# Mutating a minibinder against an HPt domain-containing protein

The target was an HPt domain-containing protein from Paracoccaceae.

Target sequence: MKRKGNEALRPVVQLRTIEPVKVQEETIAALYAQLGPKAAERLLLNAVEELANTLVAMEAAVAGNDLPGLNAAIGSLVPLARKVGLGALEGVAHDLRTCMKRGDDIAAQAVLARILRLGDRSLSKISNIEDMRG

Starting minibinder: MPRDSRSYRFLKAFLSRRSIRELRENPGDPEARREIVERGARKLGMSPEEFRRAVREERRRRRR

Folding the sequences together gives this model.
């Protein structure tokens, strides 16, 4: 039996993610300009908390192989992420759902790890901006 | 809720820091201070005493 050789190793190209830092900063700046520092800070902190809650729910749903729970968590995540300029989370969350629907547990764990790293870094940056002002 | 998960640890640290700020804003109001602690504990699924410990630990991590 002949196997076709794979002569070239392709590095994993970053999925089409919007440049999260620039988009996030512009969205945050617009909130501050429109709402003022106190109201914008309150909205961002509330959004950070709700996003963190959603990530906890998402992590639990993956661990339990709970596709309905994952779908609910994605439904909560997307509007919150858009509000604070974290659109990169939306695409990766849809990738996670696809992996779970196919039963591809290895890919699902890899995508979940990416979501958690992106979420952790982005939410820390937003909460640190608040700390610097206070 | 798995308390050793990455997301839970972030949420715990975030709520602890937010509670430190809220407590600082309410120095002479015992009812408000109790409510701040009870709210944070409820959100993390822990007792108020456990959350007070988390707040103290987070306060110790902060630099002057």
């Amino acid at each position: 039996m002949k196997r076709k050789g794979n002569e070239a190793l392709r590095p994993v190209v970053q999925l089409r993610t919007i440049e999260p830092v620039k988009v996030q900063e512009e969205t945050i700046a617009a909130l501050y300009a429109q709402l003022g520092p106190k109201a914008a800070e309150r909205l961002l902190l509330n959004a950070v908390e709700e996003l963190a809650n959603t990530l906890v729910a998402m992590e639990a749903a993956v661990a339990g192989n709970d596709l309905p729970g994952l779908n609910a968590a994605i439904g909560s995540l997307v509007p919150l992420a858009r509000k604070v300029g974290l659109g990169a989370l939306e695409g990766v969350a849809h990738d996670l759902r696809t992996c779970m629907k196919r039963g591809d547990d290895i890919a699902a764990q890899a995508v979940l790890a990416r979501i958690l790293r992106l979420g952790d870094r982005s939410l820390s940056k937003i909460s640190n901006i608040e700390d610097m002002r206070g | 809720m798995p308390r050793d998960s990455r997301s839970y640890r972030f949420l715990k640290a975030f709520l602890s820091r937010r509670s430190i700020r809220e407590l600082r804003e309410n120095p002479g109001d015992p009812e408000a201070r109790r409510e701040i602690v009870e709210r944070g504990a409820r959100k993390l699924g822990m007792s108020p005493e456990e959350f007070r410990r988390a707040v103290r630990e987070e306060r110790r991590r902060r630099r002057r």

Every structure and outcome here was computed rather than measured, with each effect judged at the predicted binding interface.

## Y8F, F10A and G40A

Our first candidate combined Y8F, F10A and G40A, and computed binding fell sharply. No reliable complex emerged. On the binder, Tyr8 had only grazed the target's Val56, and Gly40 had no lasting contact. Phe10, however, had rested against the target's Val48, Ala52, Leu123 and Ser124. Losing that ring is the natural suspect, although three simultaneous mutations leave the blame uncertain.

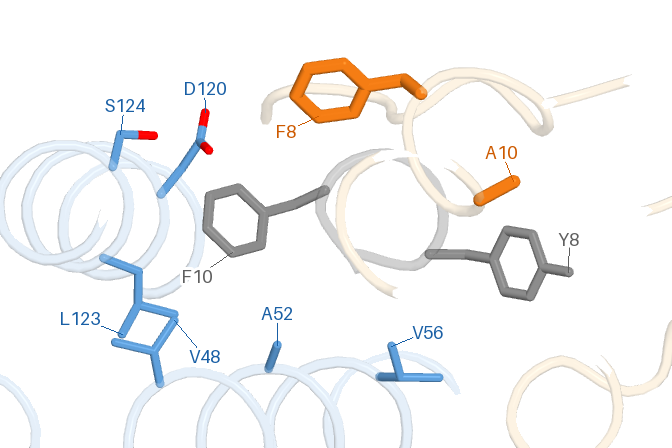
F10A and Y8F are laid onto the earlier pose near the target's Val48, Ala52, Val56 and Leu123, with old side chains gray, new ones orange and target residues blue. These views use one predicted model apiece and draw its polar contacts as dashes; only those that persist from model to model count as bonds in the text.

## R21Y

R21Y alone was predicted to be severely damaging. The binder's Arg21 had formed salt bridges with the target's Glu41 and Glu130, and with tyrosine the binder could not be placed with any certainty. A neutral ring cannot pair charges with glutamate, so we can infer that the positive charge mattered.

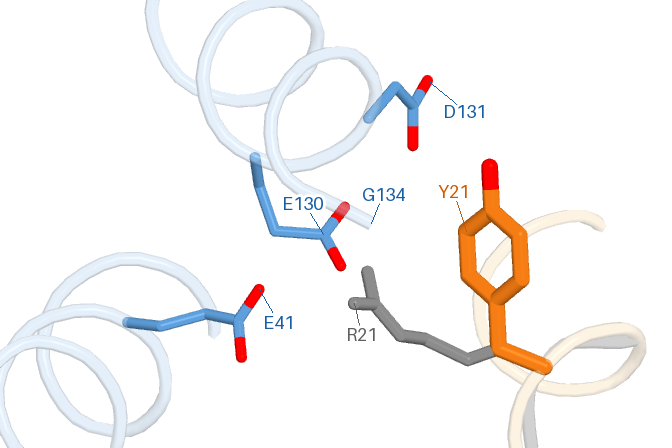
R21Y is laid onto the earlier pose, beside the target's Glu41, Glu130 and Asp131.

## S5A and L11R

With S5A and L11R, the modelled interaction became much weaker, leaving no dependable arrangement to inspect. The binder's Ser5 had merely brushed the target's Glu59, while Leu11 had lain against the target's Ala52 and Val56. A charged side chain plausibly suits that nonpolar patch poorly, though L11R was not tested alone.

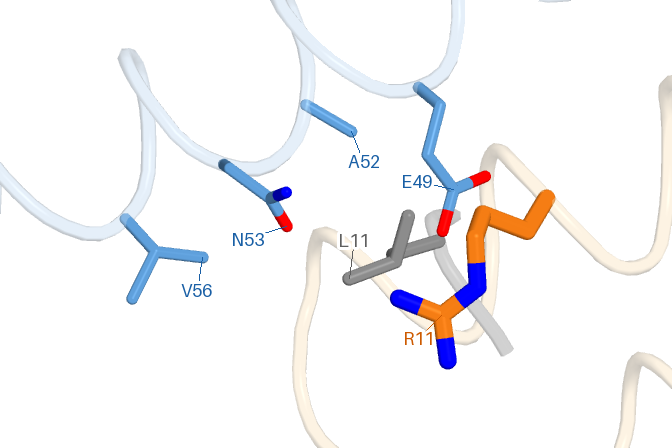
L11R is shown with the target's Glu49, Ala52, Asn53 and Val56.

## Y8H and F10Y

Pairing Y8H with F10Y was predicted to destabilize the complex greatly, and its geometry became uncertain. Histidine altered a marginal contact with the target's Val56. Tyrosine kept the binder's ring at position 10 but added a hydroxyl, which may be awkward among the target's Val48, Ala52 and Leu123. Either mutation could have contributed.

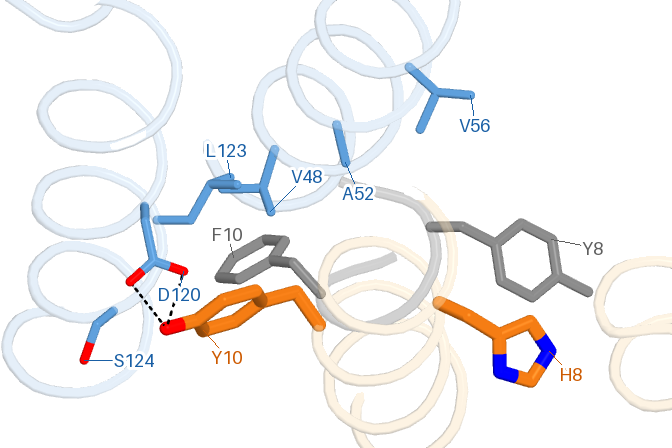
F10Y and Y8H appear with target residues including Val48, Ala52, Val56 and Leu123.

## L11Y and V55I

The candidate carrying L11Y and V55I was predicted to bind far worse. Tyrosine put a larger side chain where the binder's Leu11 had met the target's Ala52 and Val56, while the binder's Val55, in its third helix, had made no regular contact. With no trustworthy complex, the contacts could not tell us why.

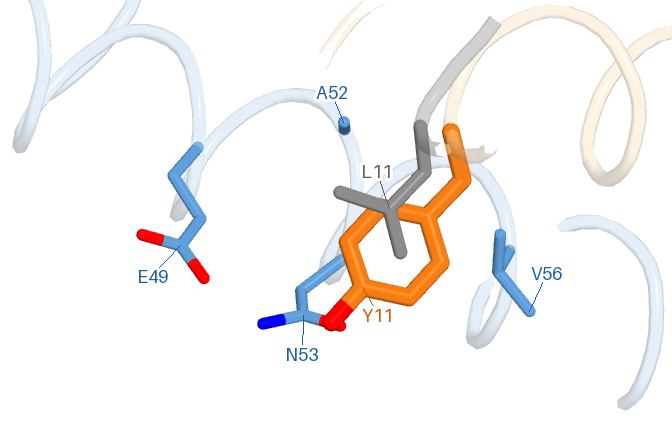
L11Y is drawn near the target's Glu49, Ala52, Asn53 and Val56.

## P2L

Computed binding went up with P2L. Pro2, in the binder's opening loop, had not engaged the target, whereas leucine leaned against the target's Glu59. Even glutamate has a nonpolar stretch of side chain, and covering it probably helped. The binder did lose Ser7's backbone hydrogen bond to Glu59 and Arg21's packing against the target's Glu130. Still, this became the best design so far, and P2L was carried forward.

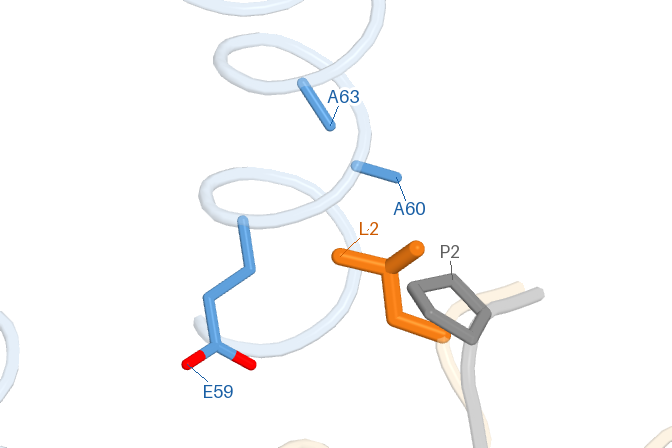
P2L is shown beside the target's Glu59, Ala60 and Ala63.

## S7I, R17E and S19A

Together, S7I, R17E and S19A were predicted to be damaging. At binder position 7, isoleucine gave up serine's hydrogen bond to the target's Glu59 but lay against Leu55, Val56, Glu59 and Leu116. The binder's Tyr8 also settled against Val56, and position 19 stayed out of contact. Meanwhile, R17E removed a salt bridge to the target's Asp131. That charge reversal may have outweighed the added packing.

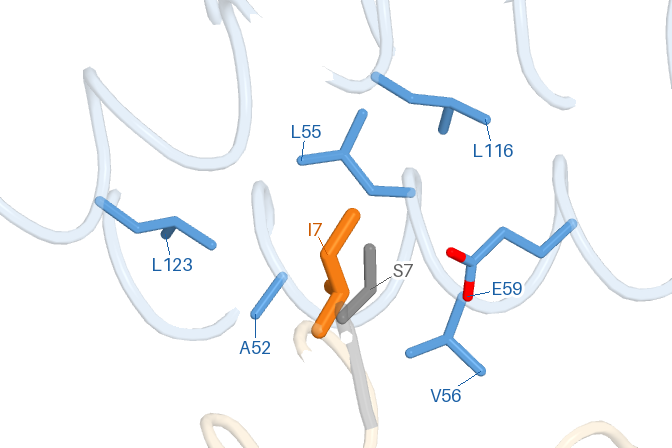
S7I appears among target residues including Leu55, Val56, Glu59 and Leu116.

## L11Y

On its own, L11Y made the modelled interaction far weaker than in the best design so far. The binder's Leu11 had been touching the target's Ala52, and the tyrosine version yielded no credible complex. The mutation was costly in this setting, for reasons the contacts did not reveal.

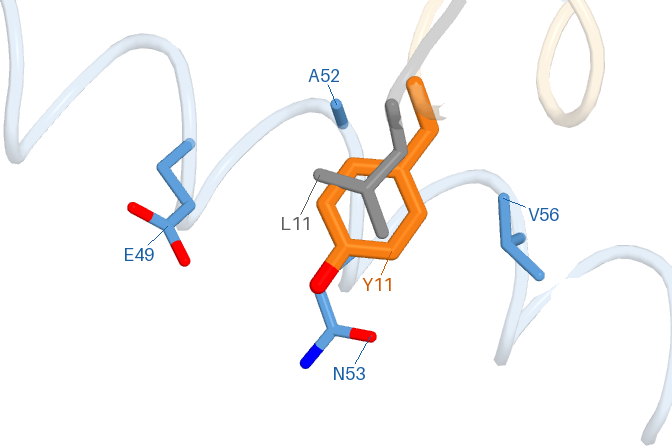
L11Y is shown against the target's Ala52, with Glu49, Asn53 and Val56 also drawn.

## L11Y and R24E

Combined with R24E, L11Y was predicted to be tolerated, with binding about level with the best design so far. The binder's Tyr11 spanned the target's Ala52, Asn53 and Val56, and Tyr8 reached Val56, while Lys43 stopped packing against the target's Glu49. So there was room for tyrosine. Binder position 24 made no lasting contact before or after, which leaves the contrast with L11Y alone unexplained. Neither mutation was kept.

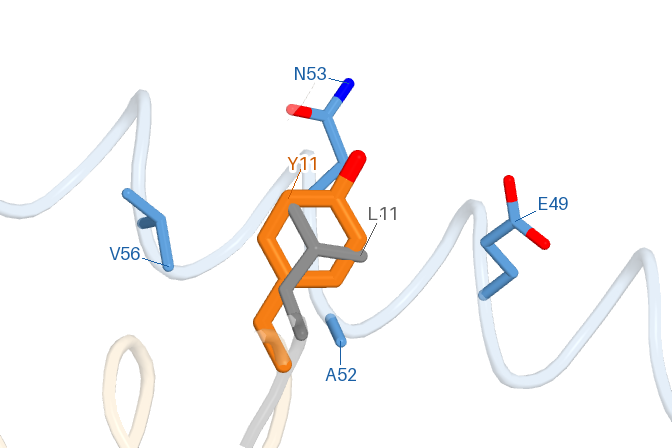
L11Y is pictured with the target's Glu49, Ala52, Asn53 and Val56.

## S7A

Computed binding went down with S7A. The binder's new alanine still touched the target's Leu55 and Val56, but serine's hydrogen bond to Glu59 was gone. The likely lesson is that this small side chain surrendered a polar interaction and offered no new contact in return.

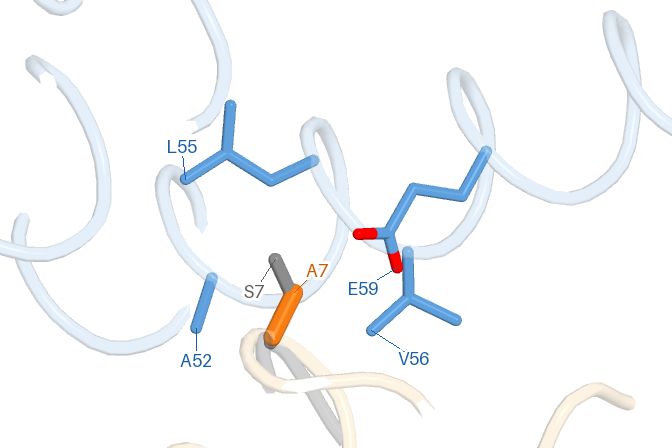
S7A is drawn with the target's Ala52, Leu55, Val56 and Glu59.

## S7I and S16A

S7I with S16A was predicted to stabilize the complex. Like alanine, the binder's Ile7 lost the hydrogen bond, but it extended beyond the target's Leu55 and Val56 to rest against Glu59 and Leu116. The binder's Tyr8 gained contact with Val56, and Leu11 with the target's Asn53.

This time the binder kept Arg17, which supports the suspicion that R17E had spoiled the earlier S7I candidate. Ala16 stayed off the interface but may have steadied the binder's helix, so the credit cannot be divided. Both mutations joined P2L in the best design so far.

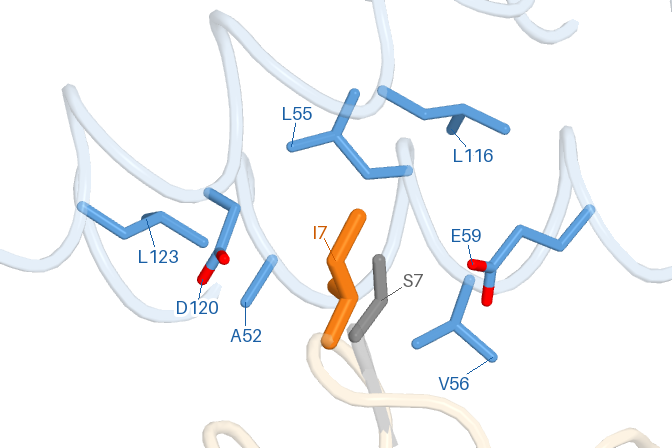
S7I sits among target residues including Leu55, Val56, Glu59 and Leu116.

## F14R

F14R was predicted to bind much worse. The binder's Phe14 had covered the target's Leu45, Val48, Glu49 and Met132. Arginine formed a hydrogen bond to Asn46 and a salt bridge to Glu49, but lost Val48 and Met132.

The whole binder also moved. Its Arg6 gained hydrogen bonds to the target's Asp120 and Ser124, and Ile7 traded Val56 for Leu51, while Leu2 left Ala63 and Ser5 lost its bond to Glu59. Apparently, new polar contacts could not replace a ring seated on a largely nonpolar surface.

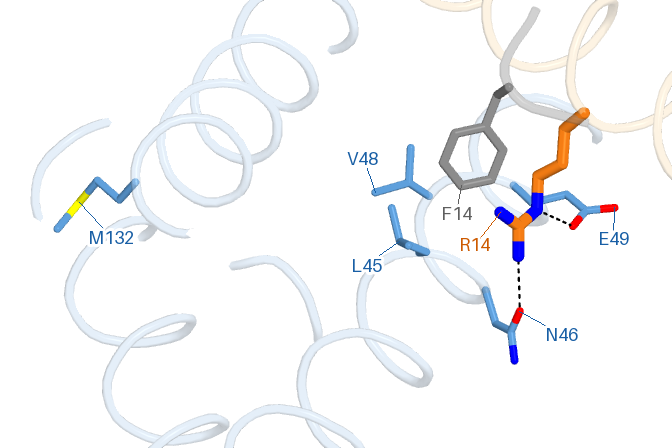
F14R is shown with the target's Leu45, Asn46, Val48, Glu49 and Met132.

## S5L, L15N and R18K

A large drop in computed binding followed S5L, L15N and R18K, and no convincing complex remained. On the binder, Ser5 had hydrogen-bonded to the target's Glu59, and Leu15 had leaned on Glu49. Arg18 had lain along the target's Leu45, hydrogen-bonded to its backbone and to Asn46, and formed a salt bridge with Glu49. Lysine keeps the charge but lacks arginine's broad bonding group. That could matter, as could either accompanying mutation.

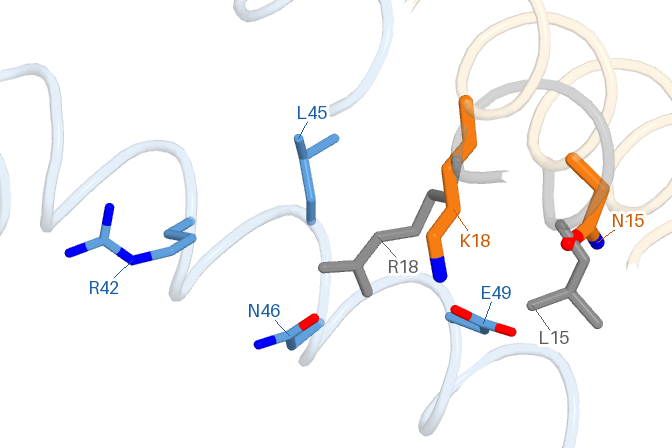
R18K and L15N appear beside the target's Arg42, Leu45, Asn46 and Glu49.

## R18Y and R21Y

The pair R18Y and R21Y was predicted to be highly damaging, with the binder's placement left unresolved. It removed the binder's positive charges facing the target's Glu49 and Glu41, which presumably cost both salt bridges. Since R21Y had already been harmful alone, we cannot say how much R18Y added.

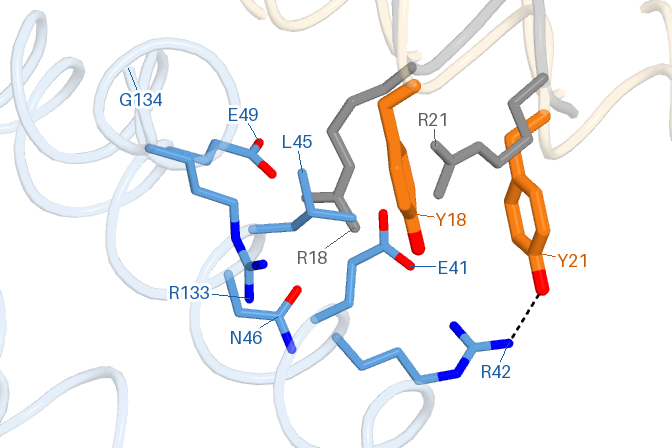
R18Y and R21Y are drawn with target residues including Glu41, Leu45, Asn46 and Glu49.

## F10Y

With F10Y alone, the modelled interaction got weaker. The binder's ring kept its contacts with the target's Val48, Ala52, Leu123 and Ser127, and the hydroxyl added hydrogen bonds to Ser127 and the backbone of Leu123. Those contacts alone do not explain the decline. One possibility is that stripping water from the hydroxyl cost more than its new bonds repaid.

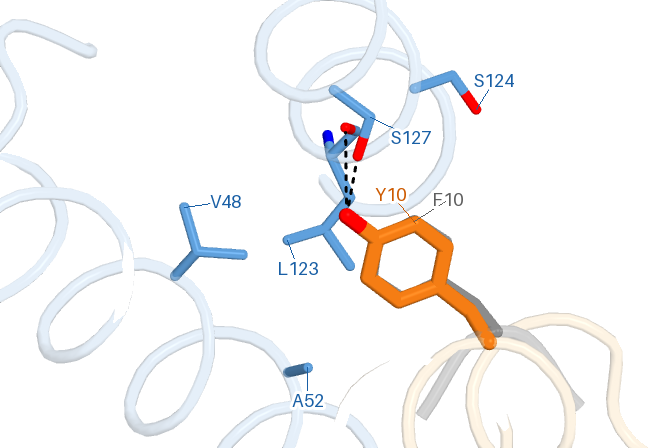
F10Y is shown among the target's Val48, Ala52, Leu123, Ser124 and Ser127.

## R24E

R24E by itself left computed binding essentially unchanged. Neither arginine nor glutamate at this position in the binder's first helix engaged the target consistently, which is probably why the charge reversal was tolerated. It was not carried forward.

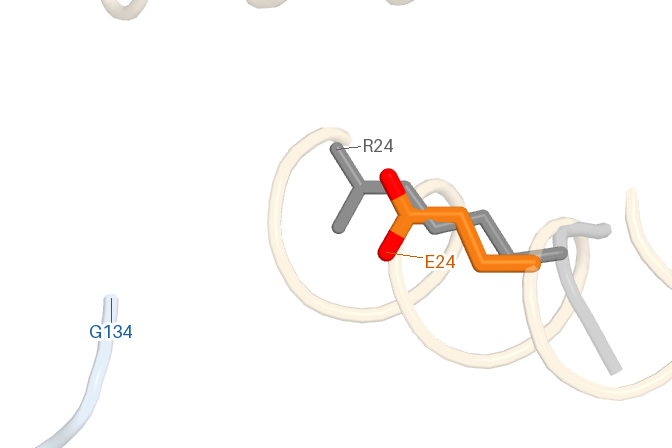
R24E is pictured with the target's Gly134.

## I7R, L11D and F14R

Introducing I7R, L11D and F14R was predicted to destabilize the complex severely, and no reliable binding mode was found. These hydrophobic binder residues had followed the target's surface from Leu55 and Val56, past Ala52, to Leu45 and Val48. Making them all charged likely disrupted that nonpolar stripe, although F14R alone had already caused a large loss.

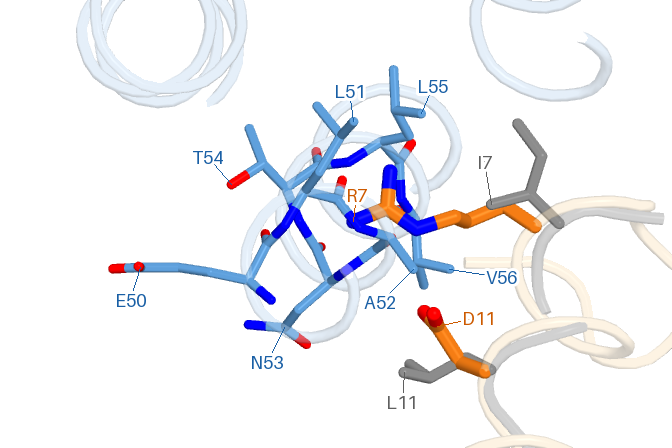
I7R and L11D are laid onto the earlier pose, along the target's Glu50 to Val56.

## D4N, L11Y and L44A

The combination of D4N, L11Y and L44A was predicted to be advantageous. Where the binder's Leu11 had touched the target's Ala52 and Asn53, tyrosine also reached Val56 and hydrogen-bonded to Asn53. The binder's Arg18 gained packing against the target's Asn46. Binder positions 4 and 44 stayed away from the target.

Tyrosine seems well matched to a nonpolar patch with a polar edge, but its mixed history suggests that any benefit depends on the rest of the binder. All three mutations were carried forward as the best design so far.

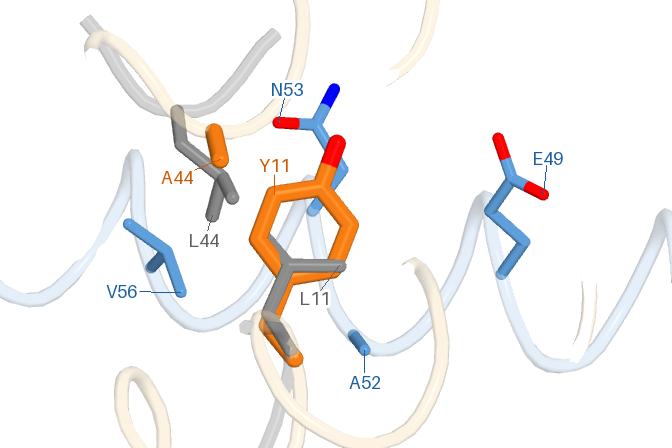
L11Y and L44A are shown with the target's Glu49, Ala52, Asn53 and Val56.

## L15M

Computed binding dropped steeply with L15M. Methionine at binder position 15 rested against the target's Glu49 just as leucine had, so the contacts offered no explanation. Even a conservative exchange can carry a large predicted cost, and leucine stayed.

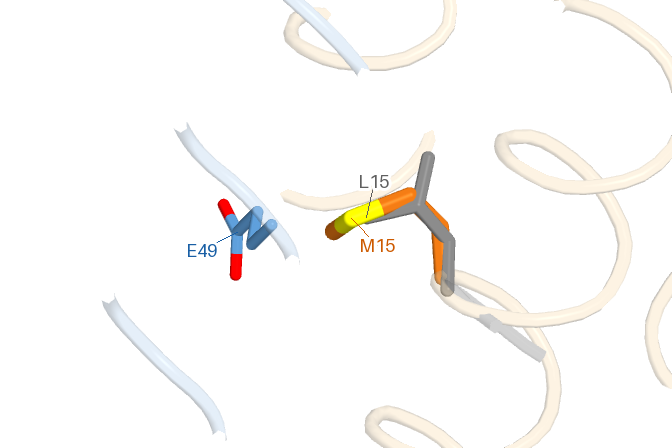
L15M is drawn beside the target's Glu49.

## What this target wants from a binder

The best design overall carried P2L, D4N, S7I, L11Y, S16A and L44A. It was predicted to bind far better than the starting minibinder, with a confidently modelled interface.

Its sequence: MLRNSRIYRFYKAFLARRSIRELRENPGDPEARREIVERGARKAGMSPEEFRRAVREERRRRRR

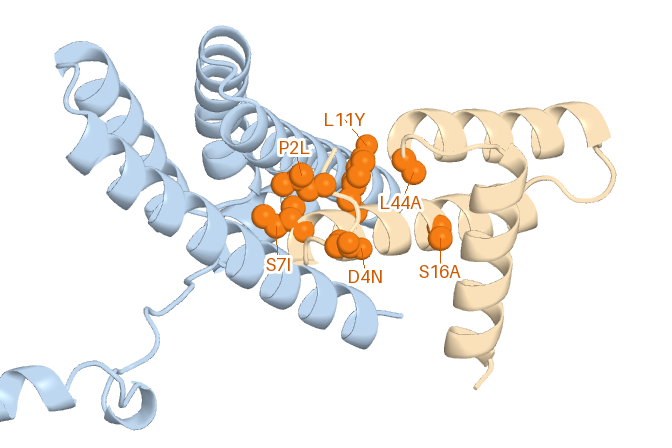
The whole final complex shows the target in pale blue and the binder in pale orange, with side chains that differ from the start as orange spheres.

The predictions favor a hydrophobic stripe along the binder's first helix. Ile7 covered the target's Leu55 and Val56, Phe10 met Val48, Ala52 and Leu123, and Phe14 lay over Leu45 and Val48. Position 15 preferred leucine to methionine. Position 11 took leucine or, in the right surroundings, a tyrosine bonded to the target's Asn53. In the opening loop, Leu2 extended the interface over the target's Glu59 and Ala63.

Around that stripe, the predictions favor keeping positive side chains opposite the target's acidic ones. The binder's Arg6 paired with Asp120, Arg21 with Glu41, and both Arg18 and Lys43 with Glu49, while Arg17 hydrogen-bonded to the target's Ser127. Of these, only Arg21 was changed alone, so its support is the most direct.

The predictions argue against putting charges into the stripe, shrinking position 7 to alanine, adding a hydroxyl to Phe10, or replacing the contacting arginines. Extra hydrogen bonds did not guarantee stronger computed binding, and the favored designs were those that kept nonpolar surface covered and the surrounding charges paired.